# Mutating a minibinder against a putative Se/S carrier protein

The target is a bacterial protein annotated as a putative Se/S carrier protein-like domain-containing protein, and the sequence here may be a single domain of it. The site combines strands, loops and one face of a helix, with a nonpolar centre between charged edges.

Target sequence: MTKTIDEGIVVFYNTHDAIKADNICDTEKIDAGLVPVHPSISLGCGFMLKISWNNFSSLIELLEKENVRYKALYYSRKTGIKREVELLYEDNDIPEINK

Starting minibinder: PFFWDADEWEMMLKMPPKELHILLSVNLERAERRGDKEMARRILEIIDDYEELYDDLGGFEEEFEKLKERIKKVINN

Predicted complex (target, then binder):
Amino acid sequence: MTKTIDEGIVVFYNTHDAIKADNICDTEKIDAGLVPVHPSISLGCGFMLKISWNNFSSLIELLEKENVRYKALYYSRKTGIKREVELLYEDNDIPEINK
Amino acid sequence: PFFWDADEWEMMLKMPPKELHILLSVNLERAERRGDKEMARRILEIIDDYEELYDDLGGFEEEFEKLKERIKKVINN
């Protein structure tokens, strides 16, 4: 039986933001964790935050509330050993507020 | 529960020692807070695999030994 897993992936600008996001997930009891950057995702720092798809929008709301900036968002579907990723959003600019 | 996939495992084995130590430290801190023995065992497994692949850990040998000591405390509680 081939197992299909739907996940969200958050790419960060730096390691500190990735760790902060992971800590927010732990505090809020969201089942997520840091993973190494996937070869097909060549953006951001060396770590990404992986989370079940069902919790993805809630996570993004929390990151925005806590002012954790993210560089990109991806959808990931893994079927057996095959992983397909789809870019959902890419941040190309520094936020305007404190330019 | 969160687990690294096979492709993520392979990528971890290719990471520089400093970066891998950071990644594993973050996950071990969570495992310690939650008493998550399964995650602790997985972290120990990746350290063992990593040490078998490389003769030199770029000066991080002591840091990895300290992680293993912490891991064993989680597993044995």
């Amino acid at each position: 039986m081939t197992k299909t897993i739907d996940e969200g992936i958050v790419v960060f600008y730096n390691t500190h933001d990735a760790i902060k996001a992971d800590n927010i997930c732990d505090t809020e009891k969201i089942d997520a964790g840091l993973v190494p950057v996937h070869p097909s995702i060549s953006l951001g720092c060396g770590f990404m935050l992986k989370i079940s798809w069902n919790n993805f929008s809630s996570l993004i709301e929390l990151l925005e509330k806590e002012n954790v900036r993210y560089k990109a968002l991806y959808y990931s579907r893994k079927t057996g050993i095959k992983r397909e990723v789809e870019l959902l959003y890419e941040d190309n600019d520094i936020p305007e507020i404190n330019k | 529960p969160f687990f690294w996939d096979a492709d993520e495992w392979e990528m971890m084995l290719k990471m520089p020692p400093k970066e891998l130590h950071i990644l594993l430290s973050v996950n071990l801190e969570r495992a310690e807070r939650r008493g998550d023995k399964e995650m602790a065992r997985r972290i120990l497994e990746i350290i063992d695999d990593y040490e078998e692949l490389y003769d030199d850990l770029g000066g991080f040998e002591e840091e990895f030994e300290k992680l293993k000591e912490r891991i064993k405390k989680v597993i044995n509680n």

Every structure here is a computer model, and every effect on binding is predicted from those models rather than measured.

At the start, the binder's opening loop makes backbone hydrogen bonds with target Asp31 and Lys50. Binder Asp5, Asp7 and Glu8 face the target's basic Lys50, Lys78 and Arg83. Nonpolar binder side chains cover target Leu34, Val35, Pro36 and Phe47, while arginines on the binder's second helix meet target Asp22 and Asp26. Each round makes one mutation in the template, meaning the best design so far.

## Round 1: methionine 11 to phenylalanine

Methionine 11 to phenylalanine: keep or toss? Either, since predicted binding is about the same, and the template stays.

Met11, in the binder's first helix, lies against target Pro36, Val37, His38 and Pro39. The ring keeps all but Val37, and binder Glu8 stops packing against target Lys50. Either nonpolar shape seems able to cover this loop.

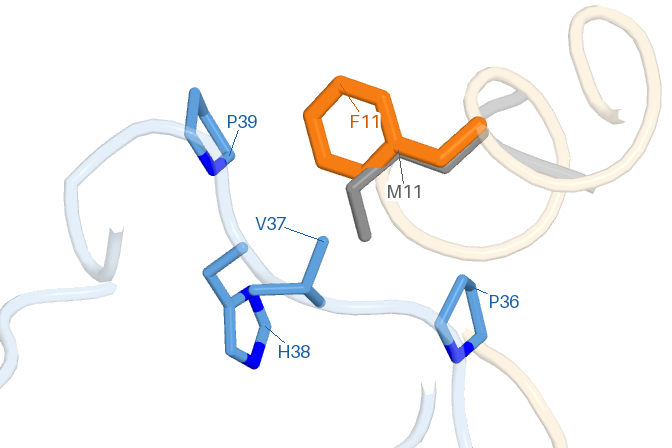
Methionine 11 (gray) to phenylalanine (orange), with target Pro36, Val37, His38 and Pro39 in blue. Each close-up shows one of several predicted models, with close polar atoms joined by dashes; some don't hold up in repeat predictions, and the text doesn't count them.

## Round 2: methionine 12 to leucine

Should we expect methionine 12 to leucine to leave binding intact, or change it? The prediction leaves it intact, so Met12 remains.

Both side chains reach from the first helix to target Pro36, which binder Met15 now also touches. Leucine is similarly greasy and apparently does the same job.

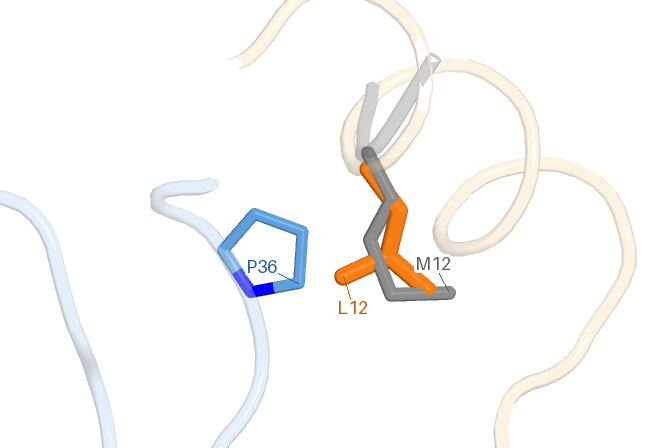
Methionine 12 to leucine, beside target Pro36.

## Round 3: leucine 23 to tyrosine

Suppose we mutate leucine 23 to tyrosine. Is binding predicted to drop? Yes, steeply, and Leu23 stays.

From the second helix, leucine rests on target Leu34 and Phe47. Tyrosine adds contact with Val35 and Pro36 and a hydrogen bond to the Leu34 backbone. But binder Trp4 loses its own bond to that backbone, and binder Phe2 lets go of target Asp31 and Ala32. The larger ring may gain its contacts by displacing the opening loop.

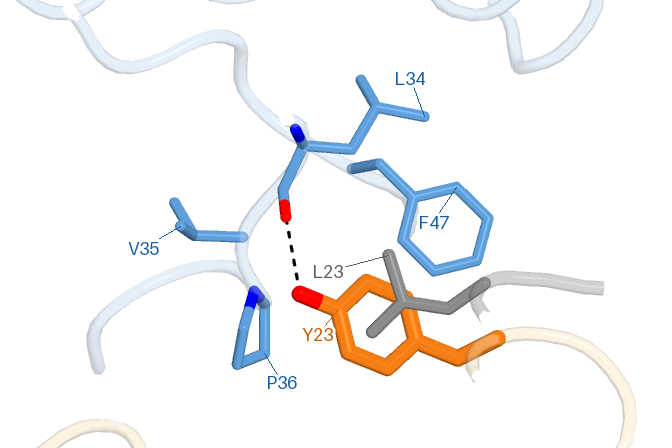
Leucine 23 to tyrosine, among target Leu34, Val35, Pro36 and Phe47.

## Round 4: aspartate 7 to glutamate

Should we expect aspartate 7 to glutamate to boost binding? No, expect no real change; the template keeps Asp7.

This first-helix aspartate forms salt bridges with target Lys78 and Arg83. Glutamate holds Arg83 and exchanges Lys78 for a hydrogen bond to His38. Nearby, binder Asp5 loses its bridge to target Lys50 but escapes the like charge of target Glu7. The trades plausibly cancel.

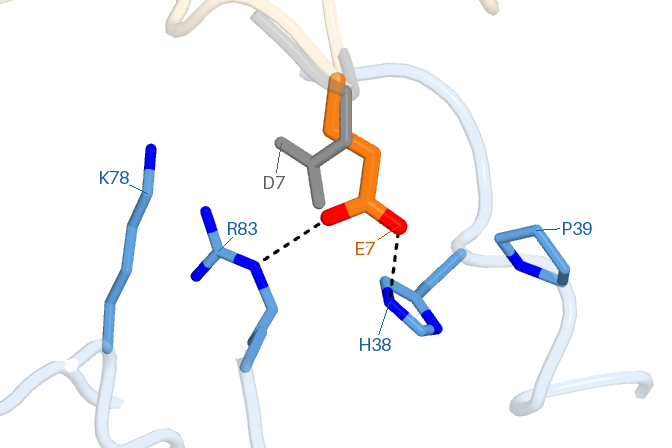
Aspartate 7 to glutamate, with target His38, Lys78 and Arg83.

## Round 5: glutamate 8 to aspartate

Would the glutamate 8 to aspartate variant bind better or worse than the template? Better, by prediction, and Asp8 is carried forward.

Glu8, in the first helix, touches target Val35 and Pro36 and pairs with Lys50 and Arg83. Aspartate, one carbon shorter, keeps Val35 and the Lys50 bridge, gives up Pro36 and Arg83, and hydrogen-bonds to His38. Binder Met15 also gains target Pro36, while binder Asp5 loses target Lys78. The shorter acid probably fits better between His38 and Lys50.

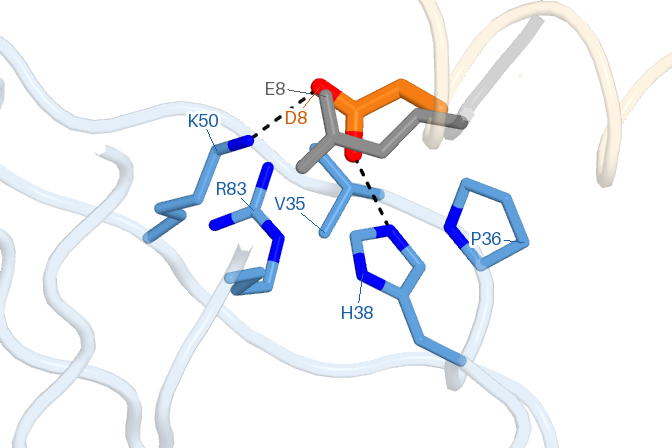
Glutamate 8 to aspartate, with target Val35, Pro36, His38, Lys50 and Arg83.

## Round 6: glutamate 19 to glutamine

Do we keep or toss glutamate 19 to glutamine? Either would do, as modelled binding is essentially unaffected. Glu19 stays.

Both versions of this second-helix residue only graze target Phe47, so the charge seems to matter little here.

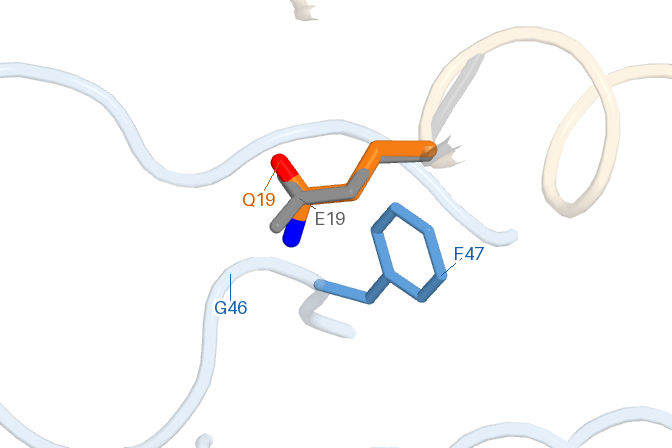
Glutamate 19 to glutamine, near target Gly46 and Phe47.

## Round 7: lysine 18 to glutamate

Does lysine 18 to glutamate change binding or leave it intact? It is predicted to leave it intact, and Lys18 remains.

Neither side chain makes lasting contact with the target from this spot on the second helix, which probably explains why even a charge reversal is tolerated.

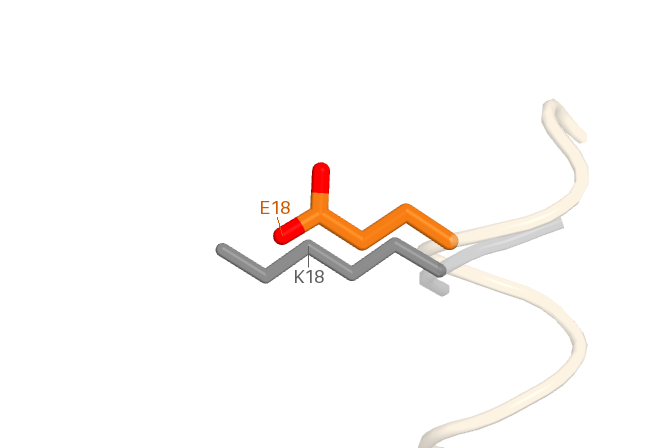
Lysine 18 to glutamate, with no target residue near enough to draw.

## Round 8: tryptophan 4 to phenylalanine

Assume we change tryptophan 4 to phenylalanine. Is binding predicted to fall? No, it is predicted to rise, and Phe4 joins the template.

Tryptophan, in the opening loop, donates a hydrogen bond to the backbone of target Leu34. Phenylalanine cannot, and leans on Val35 instead. Meanwhile binder Leu23 gains target Val35 and Pro36, and binder Asp7 gains target His38. The smaller ring may let its neighbours settle closer, outweighing the lost bond.

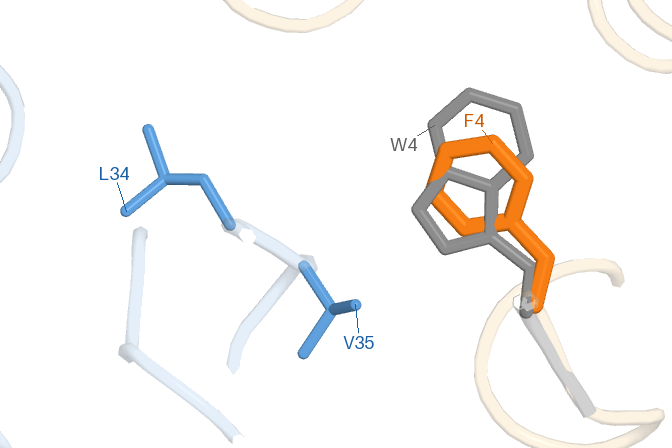
Tryptophan 4 to phenylalanine, beside target Leu34 and Val35.

## Round 9: aspartate 5 to serine

Is aspartate 5 to serine likely to boost binding? No, expect a decline, so Asp5 stays.

This loop aspartate bridges to target Lys50 and Arg83, although it sits near target Glu7. Small, neutral serine hardly reaches either partner, and binder Asp7 loses target Lys78. The attraction appears to be worth more than relief from the repulsion.

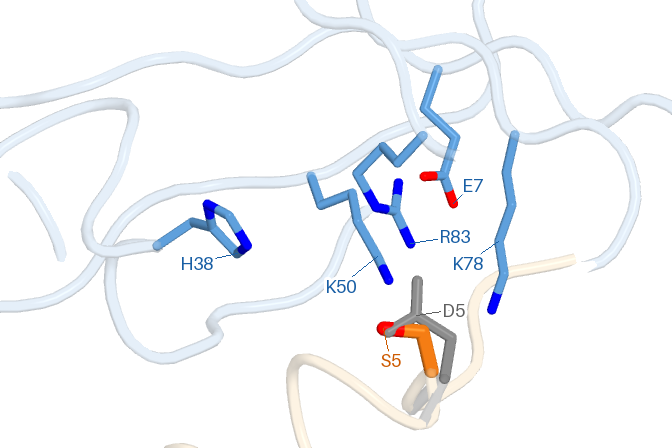
Aspartate 5 to serine, with target Glu7, Lys50, Lys78 and Arg83.

## Round 10: aspartate 5 to glutamate

Would the aspartate 5 to glutamate variant hold the target more or less tightly than the template does? Less tightly, by prediction, and the template is unchanged.

The charge is preserved, but the longer side chain leaves target Lys50 and Arg83 for Lys78, which binder Asp7 then loses. Together with serine, this suggests that the position needs both a negative charge and the reach of aspartate.

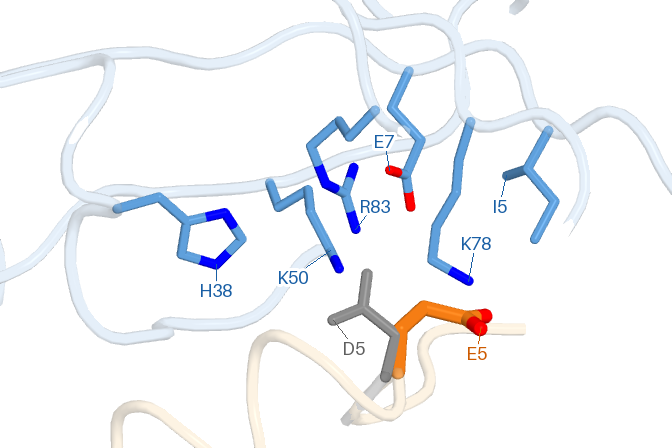
Aspartate 5 to glutamate, with target Glu7, Lys50, Lys78 and Arg83.

## Round 11: methionine 15 to glutamine

Methionine 15 to glutamine: keep or toss? Toss, because predicted binding worsens.

From the loop between the binder's first and second helices, Met15 spans target Pro36 and Phe47. Glutamine retains only Pro36, and its polar amide is presumably a poor partner for this nonpolar patch. Salt bridges also lapse from binder Asp7 to target Lys78 and from binder Arg30 to target Asp26.

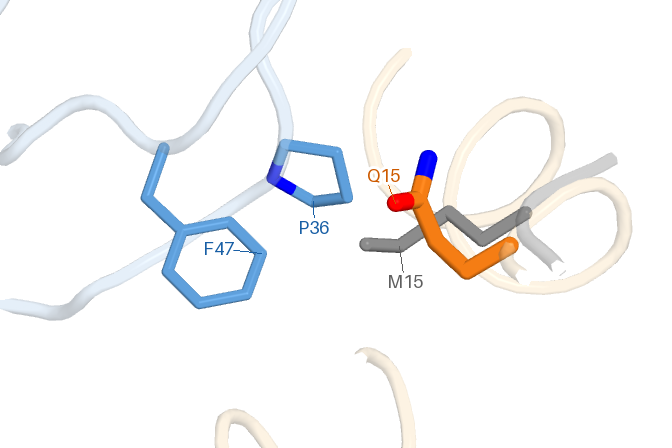
Methionine 15 to glutamine, beside target Pro36 and Phe47.

## Round 12: aspartate 8 to arginine

Should aspartate 8 to arginine leave binding intact, or change it? Expect a large change for the worse; Asp8 stays.

Aspartate engages target Val35, His38 and Lys50. With arginine, the binder cannot be placed reliably, so there are no new contacts to interpret. A long, positive side chain facing target Lys50 and Arg83 is a likely cause.

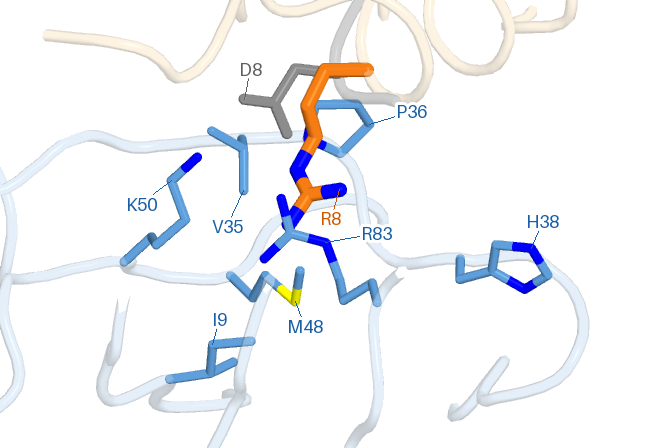
Aspartate 8 to arginine, with target Val35, His38, Lys50 and Arg83.

## Round 13: methionine 15 to phenylalanine

Imagine mutating methionine 15 to phenylalanine. Is binding predicted to drop? Yes, so Met15 is retained.

The ring keeps target Pro36 and Phe47 and adds Cys45, and other binder residues gain packing too. Yet binder Phe2 loses target Asp31 and Ala32, as in round 3. Rigid bulk here may shift the binder in a way that flexible methionine does not.

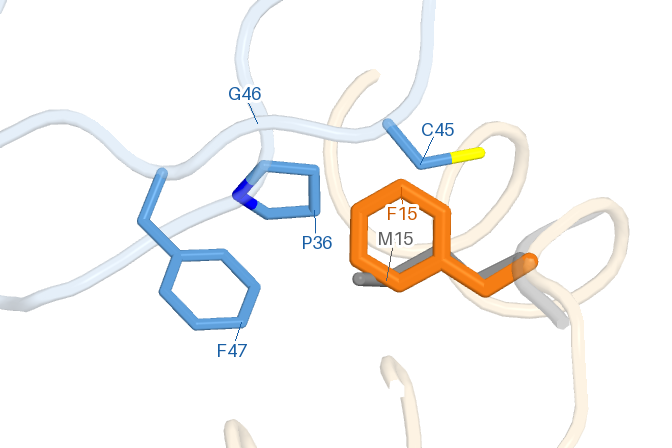
Methionine 15 to phenylalanine, among target Pro36, Cys45, Gly46 and Phe47.

## Round 14: aspartate 8 to glutamate

Should we expect a boost from aspartate 8 to glutamate, now that Phe4 is present? No, expect a sharp decline, and Asp8 remains.

Glutamate keeps target Val35 and Lys50 and regains Arg83, but forfeits the hydrogen bond to His38. Binder Asp7 also loses target His38 and Lys78. The extra length seems to unsettle the surrounding polar network, consistent with round 5.

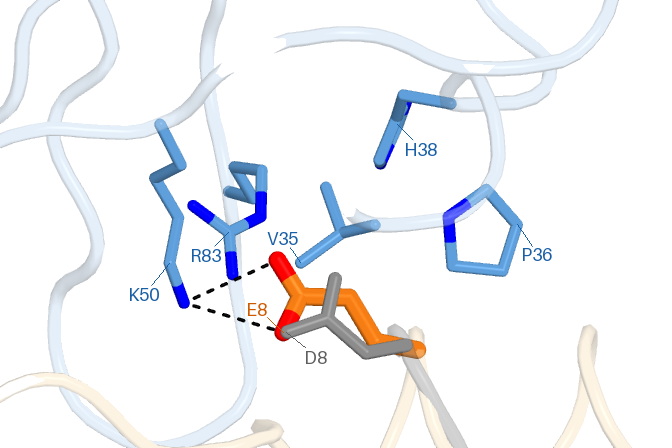
Aspartate 8 to glutamate, with target Val35, His38, Lys50 and Arg83.

## Round 15: aspartate 8 to leucine

Would the aspartate 8 to leucine variant bind better or worse than the template? Far worse, by prediction, so it is set aside.

Leucine touches target Val35 and Lys50 but can make neither the His38 hydrogen bond nor the Lys50 salt bridge. Binder Phe2 loses its bond to target Asp31, and binder Phe4 leaves Val35. Nonpolar contact apparently cannot replace the short acid.

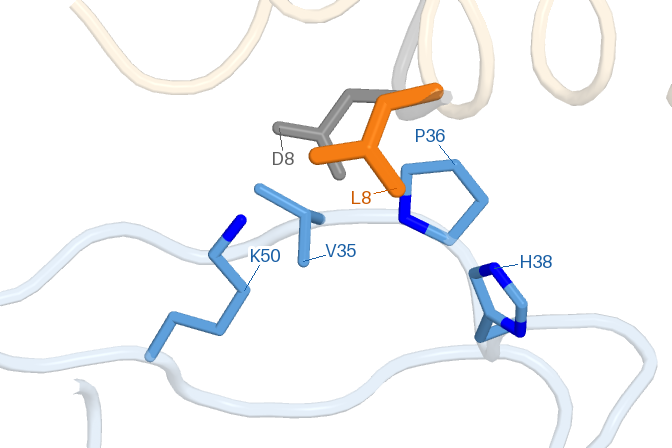
Aspartate 8 to leucine, with target Val35, Pro36, His38 and Lys50.

## Round 16: asparagine 27 to histidine

Asparagine 27 to histidine: keep or toss? Keep, because predicted binding improves, and His27 enters the template.

Asn27, on the second helix, hydrogen-bonds to the backbone of target Leu34. Histidine preserves that bond and also rests against Gly33, while binder Val26 loses touch with target Asp22. Glycine has no side chain, so it may offer a flat surface that suits the ring.

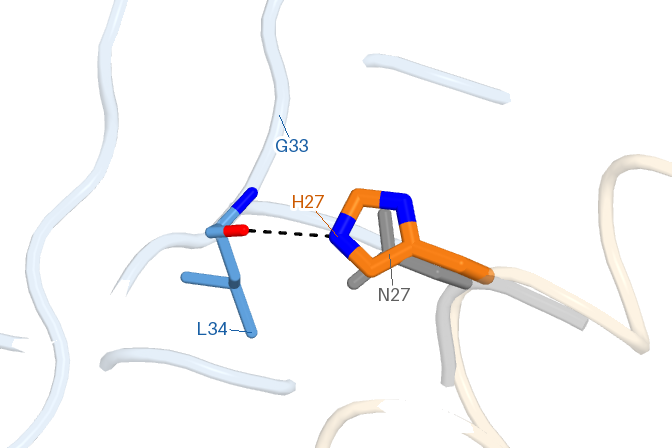
Asparagine 27 to histidine, beside target Gly33 and Leu34.

## The resulting design

The best design carries tryptophan 4 to phenylalanine, glutamate 8 to aspartate and asparagine 27 to histidine. It is predicted to bind far better than the start, and its interface is modelled with confidence.

Final sequence: PFFFDADDWEMMLKMPPKELHILLSVHLERAERRGDKEMARRILEIIDDYEELYDDLGGFEEEFEKLKERIKKVINN

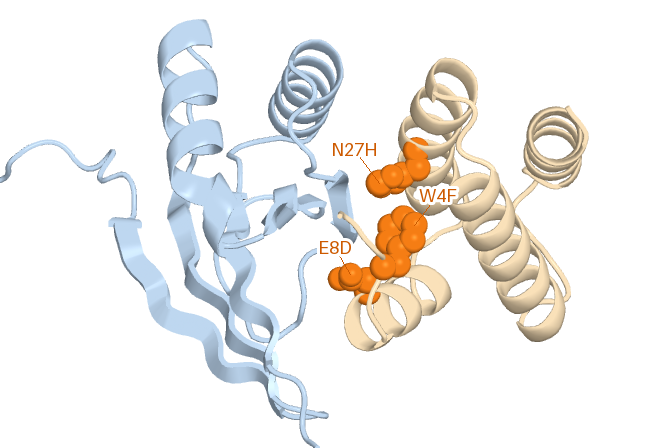
The whole final complex, with the target pale blue, the binder pale orange and the side chains that differ from the start as orange spheres.

## What does this target want from a binder?

The predictions favor short acids at the target's basic edge: binder Asp8 between target His38 and Lys50, and binder Asp5 facing Lys50 and Arg83. Every alternative tried at those positions fares worse, even glutamate, whereas position 7 accepts either acid.

Across the centre, they favor nonpolar side chains of moderate size, with binder Phe4 on target Val35, and binder Met15 and Leu23 on target Pro36 and Phe47. Binder His27 combines packing with a bond to the target backbone. Binder Arg30, Arg33 and Arg34 pair with the acidic helix, though no round tests them. Positions 11 and 12 tolerate the nonpolar swaps tried, and 18 and 19 tolerate changes of charge.

The predictions argue against a positive or nonpolar residue at 8, a polar one at 15, and aromatic bulk at 15 or 23. Those rings add local contacts, but in both cases the backbone bond from binder Phe2 to target Asp31 is lost and predicted binding falls.